Mutating a minibinder against a Penicillium aminoglycoside phosphotransferase domain-containing protein

Target sequence: MTKFSSIAENLPDESVREMNFLDSSFFKEPSKSLPTPAQVRALSTDIHANPQPQPVVFEECEVFVKFGPYVTVAEAQCLWMIKRTFGNEIPVPEIFGWRVDEENYVFLYMELIQGQTLQDGWNELDS

Starting binder sequence: MKKKEEVKIPFKVEDEEELKELVQNAIESVKNDDYIKFEVELNGKIFEMIYDRKTKELSVTFLQ

The two are predicted to dock like this:
């Protein structure tokens, strides 16, 4: 029975360029939308000069955005599977979705962990 | 800072029960270290997982 819960058969489709995980906590309010890649890049320094940009925090909607030339949708698929598998048993950031922009940079949108919002978590441990 | 030695070969998981067992075993094995790093093969892709014992958070990074 658990053997038929195949990971490969249940993963979100990686070919989707604009993924919204509608079952996630972010979309409990159906009118909410994820910040756009352009909005994310506007809050970051020159991505072309820094190939590993710092993640961007949208405090207003409580979203943490990881992006850059080395970020992949596969990472979001993995986070999604972990959350599906463990539920609340293991604290992992909930993945809300992803975007792939015209330059093929990947943007992963996930839960902003409470300590990171207050910067105390960022000073001790940064995700 | 104490480190748990990494597993040399990625753990291949094909279903949710295998993933659950792998992560639970990693958590159990980190009792005396600050964190544990291990590699998982999932859907033909390899990820690095880091479980931090202090924060009790699991983080994931795509490798290949």
């Amino acid at each position: 029975m658990t053997k038929f819960s195949s990971i490969a058969e249940n993963l979100p489709d990686e070919s989707v360029r604009e993924m919204n995980f509608l079952d996630s906590s972010f979309f409990k309010e159906p009118s909410k939308s994820l910040p756009t890649p352009a909005q994310v890049r506007a809050l970051s320094t020159d991505i072309h000069a820094n190939p590993q940009p710092q993640p961007v925090v949208f405090e207003e909607c409580e979203v943490f955005v990881k992006f850059g030339p080395y970020v992949t949708v596969a990472e979001a698929q993995c986070l999604w599977m972990i959350k599906r598998t463990f539920g609340n048993e293991i604290p992992v950031p909930e993945i809300f979705g992803w975007r792939v922009d015209e330059e093929n940079y990947v943007f992963l949108y996930m839960e902003l962990i409470q300590g990171q919002t207050l910067q105390d978590g960022w000073n001790e441990l940064d995700s | 800072m104490k480190k748990k030695e990494e597993v040399k070969i990625p753990f291949k998981v094909e279903d949710e029960e295998e993933l659950k067992e792998l992560v639970q075993n990693a958590i159990e094995s980190v009792k005396n270290d600050d964190y544990i790093k291990f590699e998982v093969e999932l859907n033909g892709k390899i990820f690095e997982m880091i479980y931090d014992r202090k924060t009790k958070e699991l983080s994931v990074t795509f490798l290949q």

Every structure and binding effect described here is a computational prediction, not a measurement.

1. Q: What does E17R, in the binder's first helix, do to the starting design?
A: Predicted binding is essentially unchanged. Neither glutamate nor arginine makes a lasting contact with the target, which probably explains why reversing the charge matters so little. The starting design remains the incumbent, the best design so far and the basis for the next round.

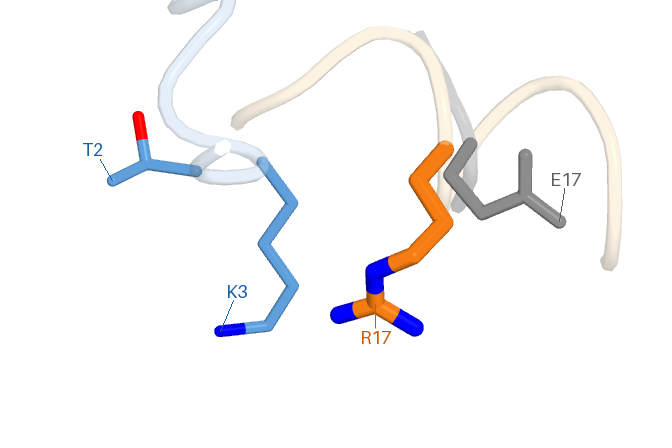
E17R near target Thr2 and Lys3, with the old side chain gray, the new one orange and target residues blue. Only one of the repeated predictions is pictured each time, with dashes for its possible hydrogen bonds; the text follows the consensus of the predictions, so the two can differ.

2. Q: How does M49L, in the second strand, fare?
A: It scores far below the incumbent. Leucine rests against target Ile82 as methionine does, but other contacts rearrange: binder Glu16 loses its backbone hydrogen bond to target Ser5, and binder Leu42 trades target Ile7 for Cys78. The branched side chain may fit less easily than flexible methionine.

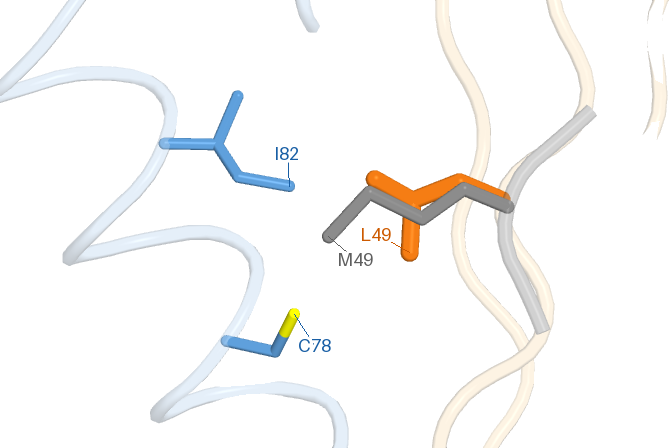
M49L with target Cys78 and Ile82.

3. Q: What follows from E57T, in the third strand?
A: Predicted affinity increases, and this design becomes the incumbent. Glutamate only grazes target Pro91 and Ile113, whereas threonine settles against Val92, Pro93 and Ile113, a nonpolar patch that plausibly prefers a small, uncharged neighbor. The binder also shifts, its Thr61 gaining a hydrogen bond to target Lys66 while backbone bonds to target Ser5 and Ile7 are lost.

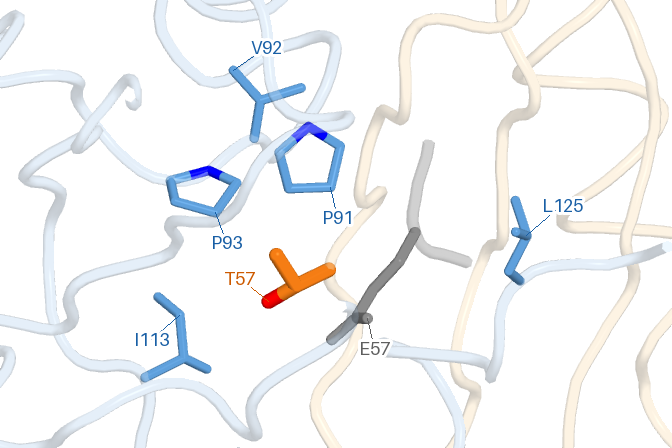
E57T with target Pro91, Val92, Pro93 and Ile113.

4. Q: What is the joint effect of D15V in a loop, L42W in the first strand and L58K in the third?
A: Predicted binding is far weaker, and the binder cannot be placed reliably. In the incumbent, binder Leu42 touches target Phe4, while binder Leu58 lies against target Val92 and shares a backbone hydrogen bond with Pro91. Bulk or charge could disrupt these nonpolar contacts, but no single mutation can be blamed.

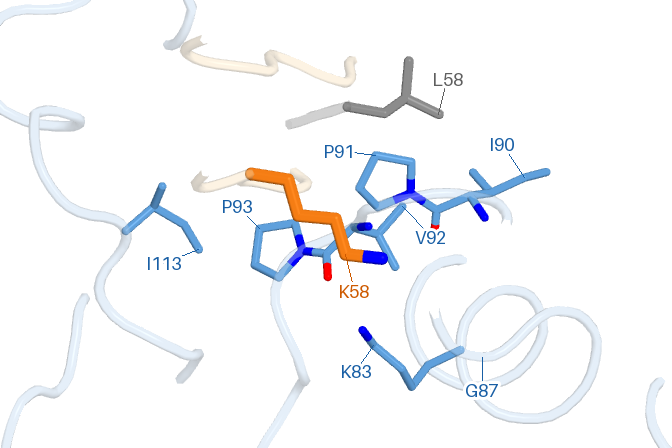
L58K laid onto the incumbent's pose, with target Ile90, Pro91 and Val92.

5. Q: What does M49L do now that binder Thr57 is in place?
A: It is again predicted to weaken binding greatly. Leucine makes fuller contact with target Ile82, but the binder moves: its Thr57 leaves target Val92 and Ile113, and its Thr61 loses the bond to target Lys66. New contacts, including a salt bridge from binder Lys45 to target Glu14, apparently do not compensate.

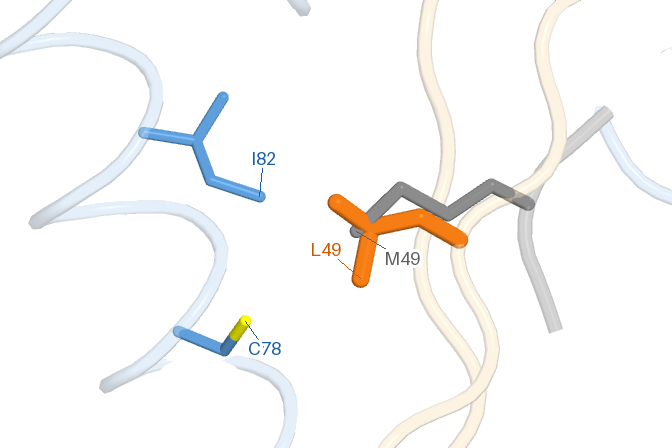
M49L beside target Cys78 and Ile82.

6. Q: How does L42I, in the first strand, compare with the incumbent?
A: It scores about level and is not kept. Isoleucine preserves the contact with target Phe4 and adds one with Met81, suggesting that either aliphatic shape suits this hydrophobic spot.

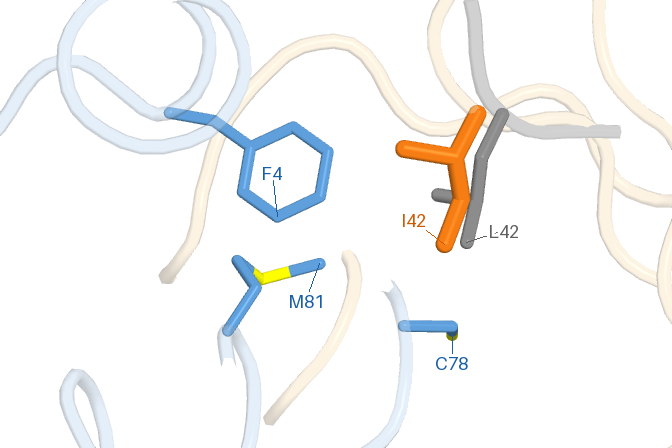
L42I with target Phe4, Cys78 and Met81.

7. Q: What happens with D52S in the second strand plus L58I and F62Q in the third?
A: Predicted affinity holds steady, and the incumbent stays. Binder position 52 has no stable partner before or after, and binder Ile58 retains leucine's contacts with target Pro91 and Val92. Binder Gln62 gives up target Ala74 but keeps Thr72 and Glu75, adding a hydrogen bond to Thr72 that may offset the loss of the ring.

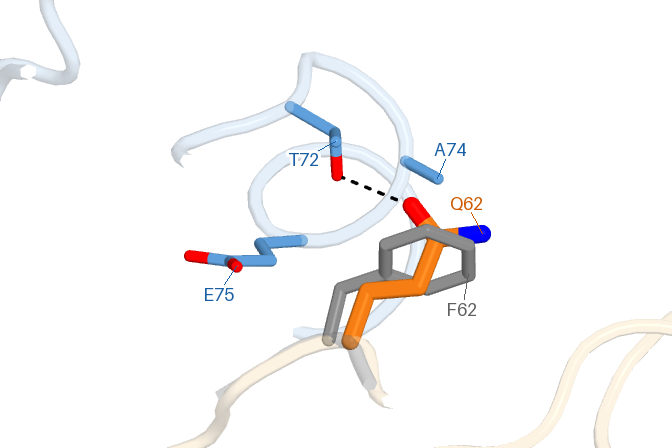
F62Q with target Thr72, Ala74 and Glu75.

8. Q: What comes of combining V13F in a loop, K20L in the first helix and V60H in the third strand?
A: The variant is far inferior by the score, with no dependable placement on the target. In the incumbent, Val13 touches target Phe4, Lys20 forms a salt bridge with target Glu89, and Val60 sits against target Cys78 and Leu79. Losing the charge pair or crowding either nonpolar site could be responsible.

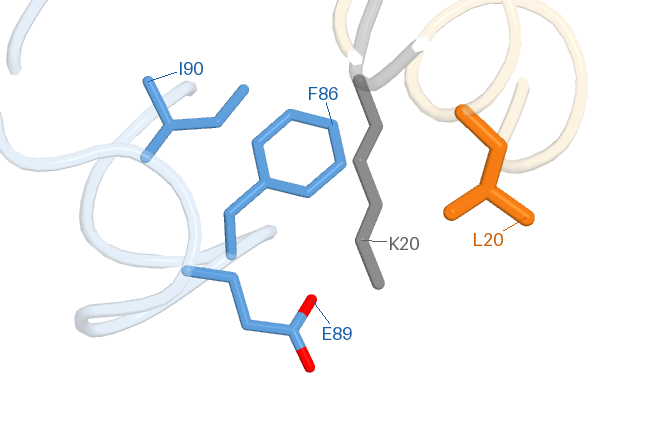
K20L laid onto the incumbent's pose, with target Phe86, Glu89 and Ile90.

9. Q: What does V60L do on its own?
A: Predicted affinity decreases sharply, and the bound arrangement becomes uncertain. Leucine is hydrophobic like valine but longer and differently branched, so the space against target Cys78 and Leu79 seems to demand a particular shape. Valine's greater preference for strands may also contribute.

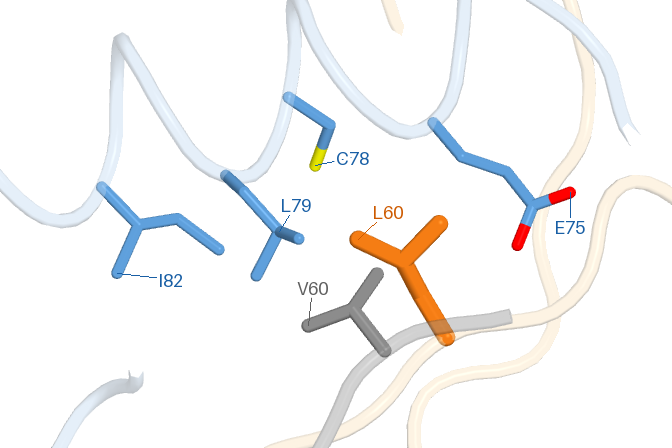
V60L with target Glu75, Cys78, Leu79 and Ile82.

10. Q: And V60S, at the same position?
A: This too scores far below the incumbent. Serine only brushes target Cys78, Leu79 and Ile82, and the binder shifts, pulling its Thr57 off target Val92 and Ile113. A small polar group probably cannot supply the hydrophobic packing that valine provides.

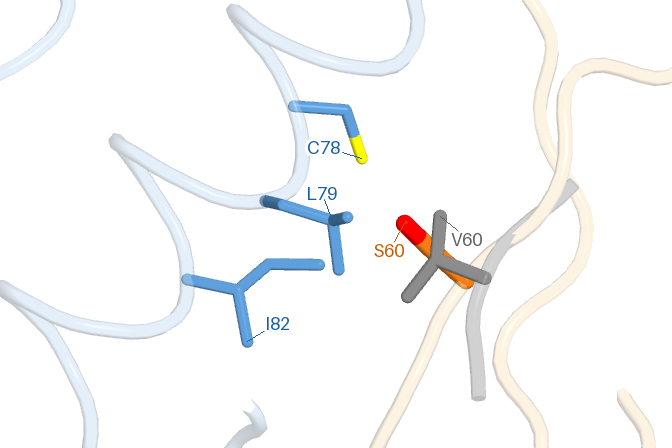
V60S with target Cys78, Leu79 and Ile82.

11. Q: How do E16R in the first helix and K37V and L42V in the first strand fare together?
A: They are predicted to weaken binding. Binder Arg16 gains hydrogen bonds to target Ser5, Ser6, Glu9 and Thr85, while binder position 37 stays out of contact. However, binder positions 16 and 42 both leave target Phe4 and meet Ile7. Losing that aromatic partner may outweigh the new bonds, though this round does not separate the mutations.

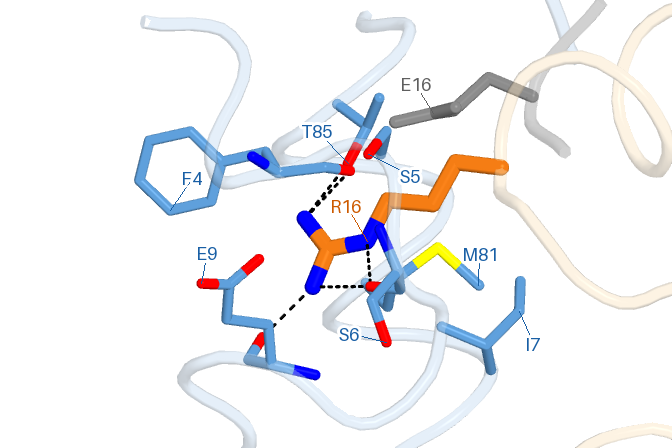
E16R with target Phe4, Ser5, Ser6, Ile7, Glu9 and Thr85.

12. Q: What about K20M in the first helix, E48A in the second strand and V60Y in the third?
A: Predicted binding is much weaker, and no trustworthy complex emerges. Binder Glu48 has no regular contact to lose, but methionine cannot keep the salt bridge to target Glu89, and tyrosine is far bulkier than valine. Rounds 9 and 10 make V60Y a likely contributor.

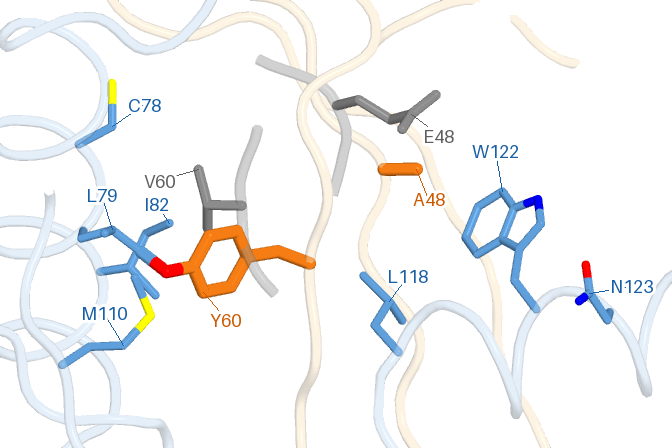
V60Y and E48A with target Cys78, Leu79, Ile82, Leu118 and Trp122.

13. Q: What is the effect of D52E, in the second strand?
A: Predicted affinity is about the same, so the incumbent stands. The longer glutamate reaches target Thr117 and Leu118, and binder Ile50 also meets Leu118. These added contacts bring no evident benefit.

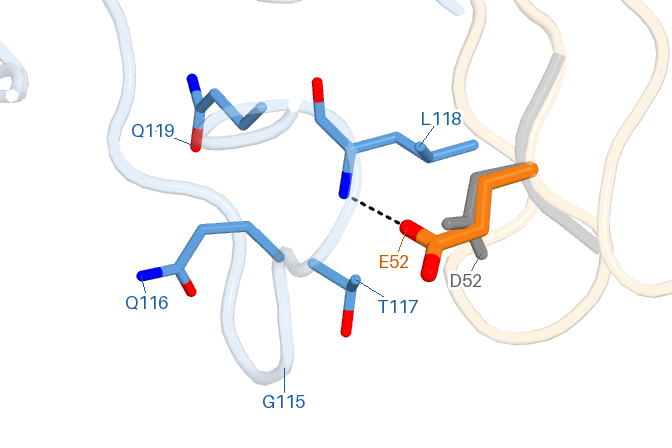
D52E with target Gln116, Thr117 and Leu118.

14. Q: How does the design respond to E14F in a loop, K37Y in the first strand and F62L in the third?
A: It scores far below the incumbent and has no reliable docked position. Of the replaced binder residues, only Phe62 has substantial contacts, with target Thr72, Ala74 and Glu75. Yet glutamine is tolerated there in round 7, so losing the ring is not a sufficient explanation, and the cause remains open.

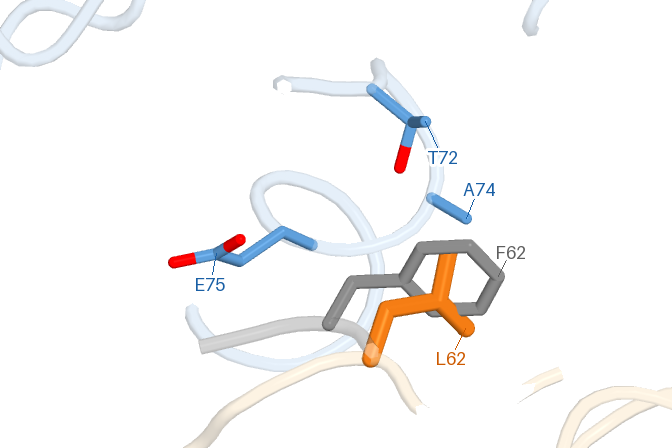
F62L with target Thr72, Ala74 and Glu75.

15. Q: What results from E16F in the first helix, K45S in the second strand and T55Y in a loop?
A: Predicted affinity decreases. Binder Phe16 keeps glutamate's partners and adds target Thr2, Lys3, Ile7 and Met81. Meanwhile, binder Ser45 loses target Ala74, binder Tyr55 moves from target Ile113 to Gly115, and binder Thr57 loses target Val92. These losses may cost more than the new ring at position 16 gains.

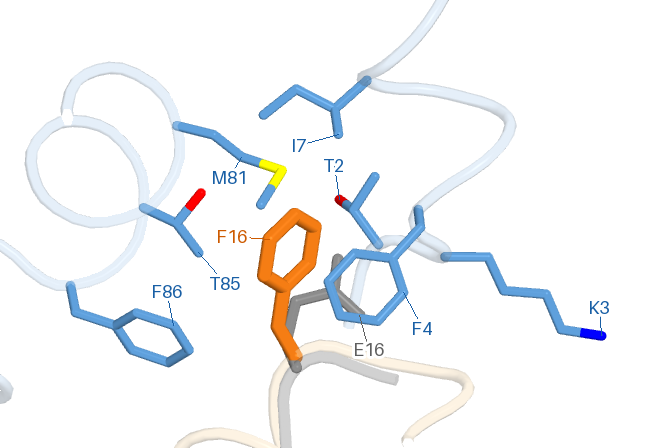
E16F with target Thr2, Lys3, Phe4, Ile7, Met81, Thr85 and Phe86.

16. Q: What do N43Y in a loop, M49L in the second strand and F62Y in the third do together?
A: They are predicted to strengthen binding, and all three join E57T in the new incumbent. Binder Asn43 only skims target Phe4 and Ala8, whereas Tyr43 lies against Ala8 and Leu11, plausibly covering nonpolar surface. Binder Tyr62 keeps phenylalanine's contacts, and binder Glu14 gains a backbone hydrogen bond to target Phe4. Binder Leu49 now has no persistent contact, unlike in rounds 2 and 5 where it presses on target Ile82, which may be why it is tolerated.

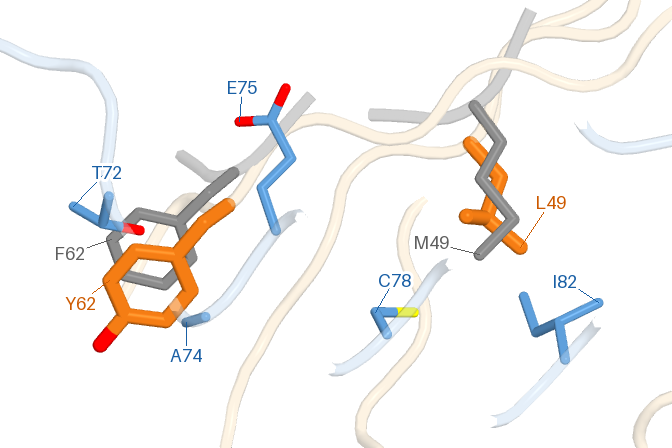
F62Y and M49L with target Thr72, Ala74, Glu75, Cys78 and Ile82.

17. Q: What does the reversion Y62F do?
A: It scores on a par with the incumbent, which keeps Tyr62. Both rings contact target Thr72, Ala74 and Glu75, so the hydroxyl appears dispensable. The previous gain therefore seems to come from N43Y, alone or together with M49L.

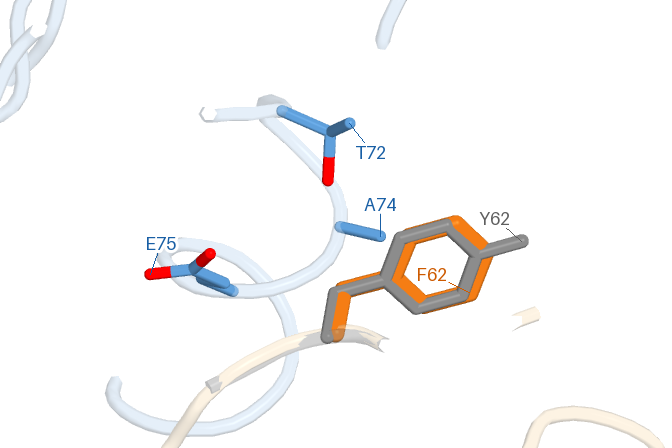
Y62F with target Thr72, Ala74 and Glu75.

18. Q: How does T57R, in the third strand, fare?
A: Predicted binding is far weaker. Arginine retains target Ile113 but loses Val92 and Pro93. Binder Thr61 also loses its bond to target Lys66, and binder Glu16 its contact with target Phe86. Like the original glutamate, arginine is probably too long and charged for this patch.

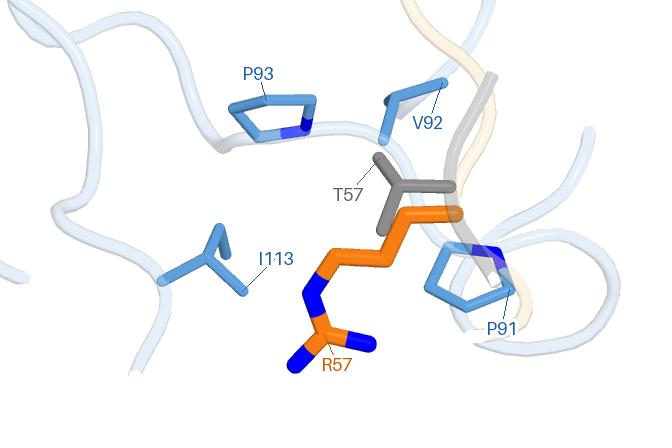
T57R with target Pro91, Val92, Pro93 and Ile113.

The best design is that of round 16, carrying N43Y, M49L, E57T and F62Y. It is far superior to the start by the score, and its interface is predicted with confidence.

Final binder sequence: MKKKEEVKIPFKVEDEEELKELVQNAIESVKNDDYIKFEVELYGKIFELIYDRKTKTLSVTYLQ

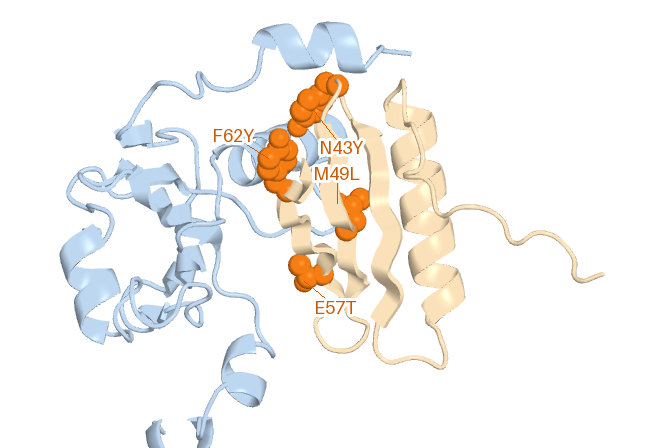
The final complex, with the target pale blue, the binder pale orange and side chains that differ from the start as orange spheres.

The predictions favor a binder whose third strand fits the target closely. That means a small, uncharged Thr57 against target Val92, Pro93 and Ile113, an aliphatic residue at 58 with its backbone bonded to target Pro91, valine at 60 against target Cys78 and Leu79, and Thr61 bonded to target Lys66. Binder position 62 accepts phenylalanine or tyrosine and, in one combination, glutamine.

Elsewhere, the favored design places Tyr43 on target Ala8 and Leu11, with leucine or isoleucine at 42 against target Phe4. Its helix covers target Phe4, Phe86 and Ile90 using Glu16, Leu19 and Val23, and pairs Lys20 with target Glu89.

The predictions disfavor larger or polar residues at binder position 60, long charged ones at 57, and M49L on its own. Extra contacts are no guarantee of stronger predicted binding, especially when they come at the expense of those with target Phe4 or Val92.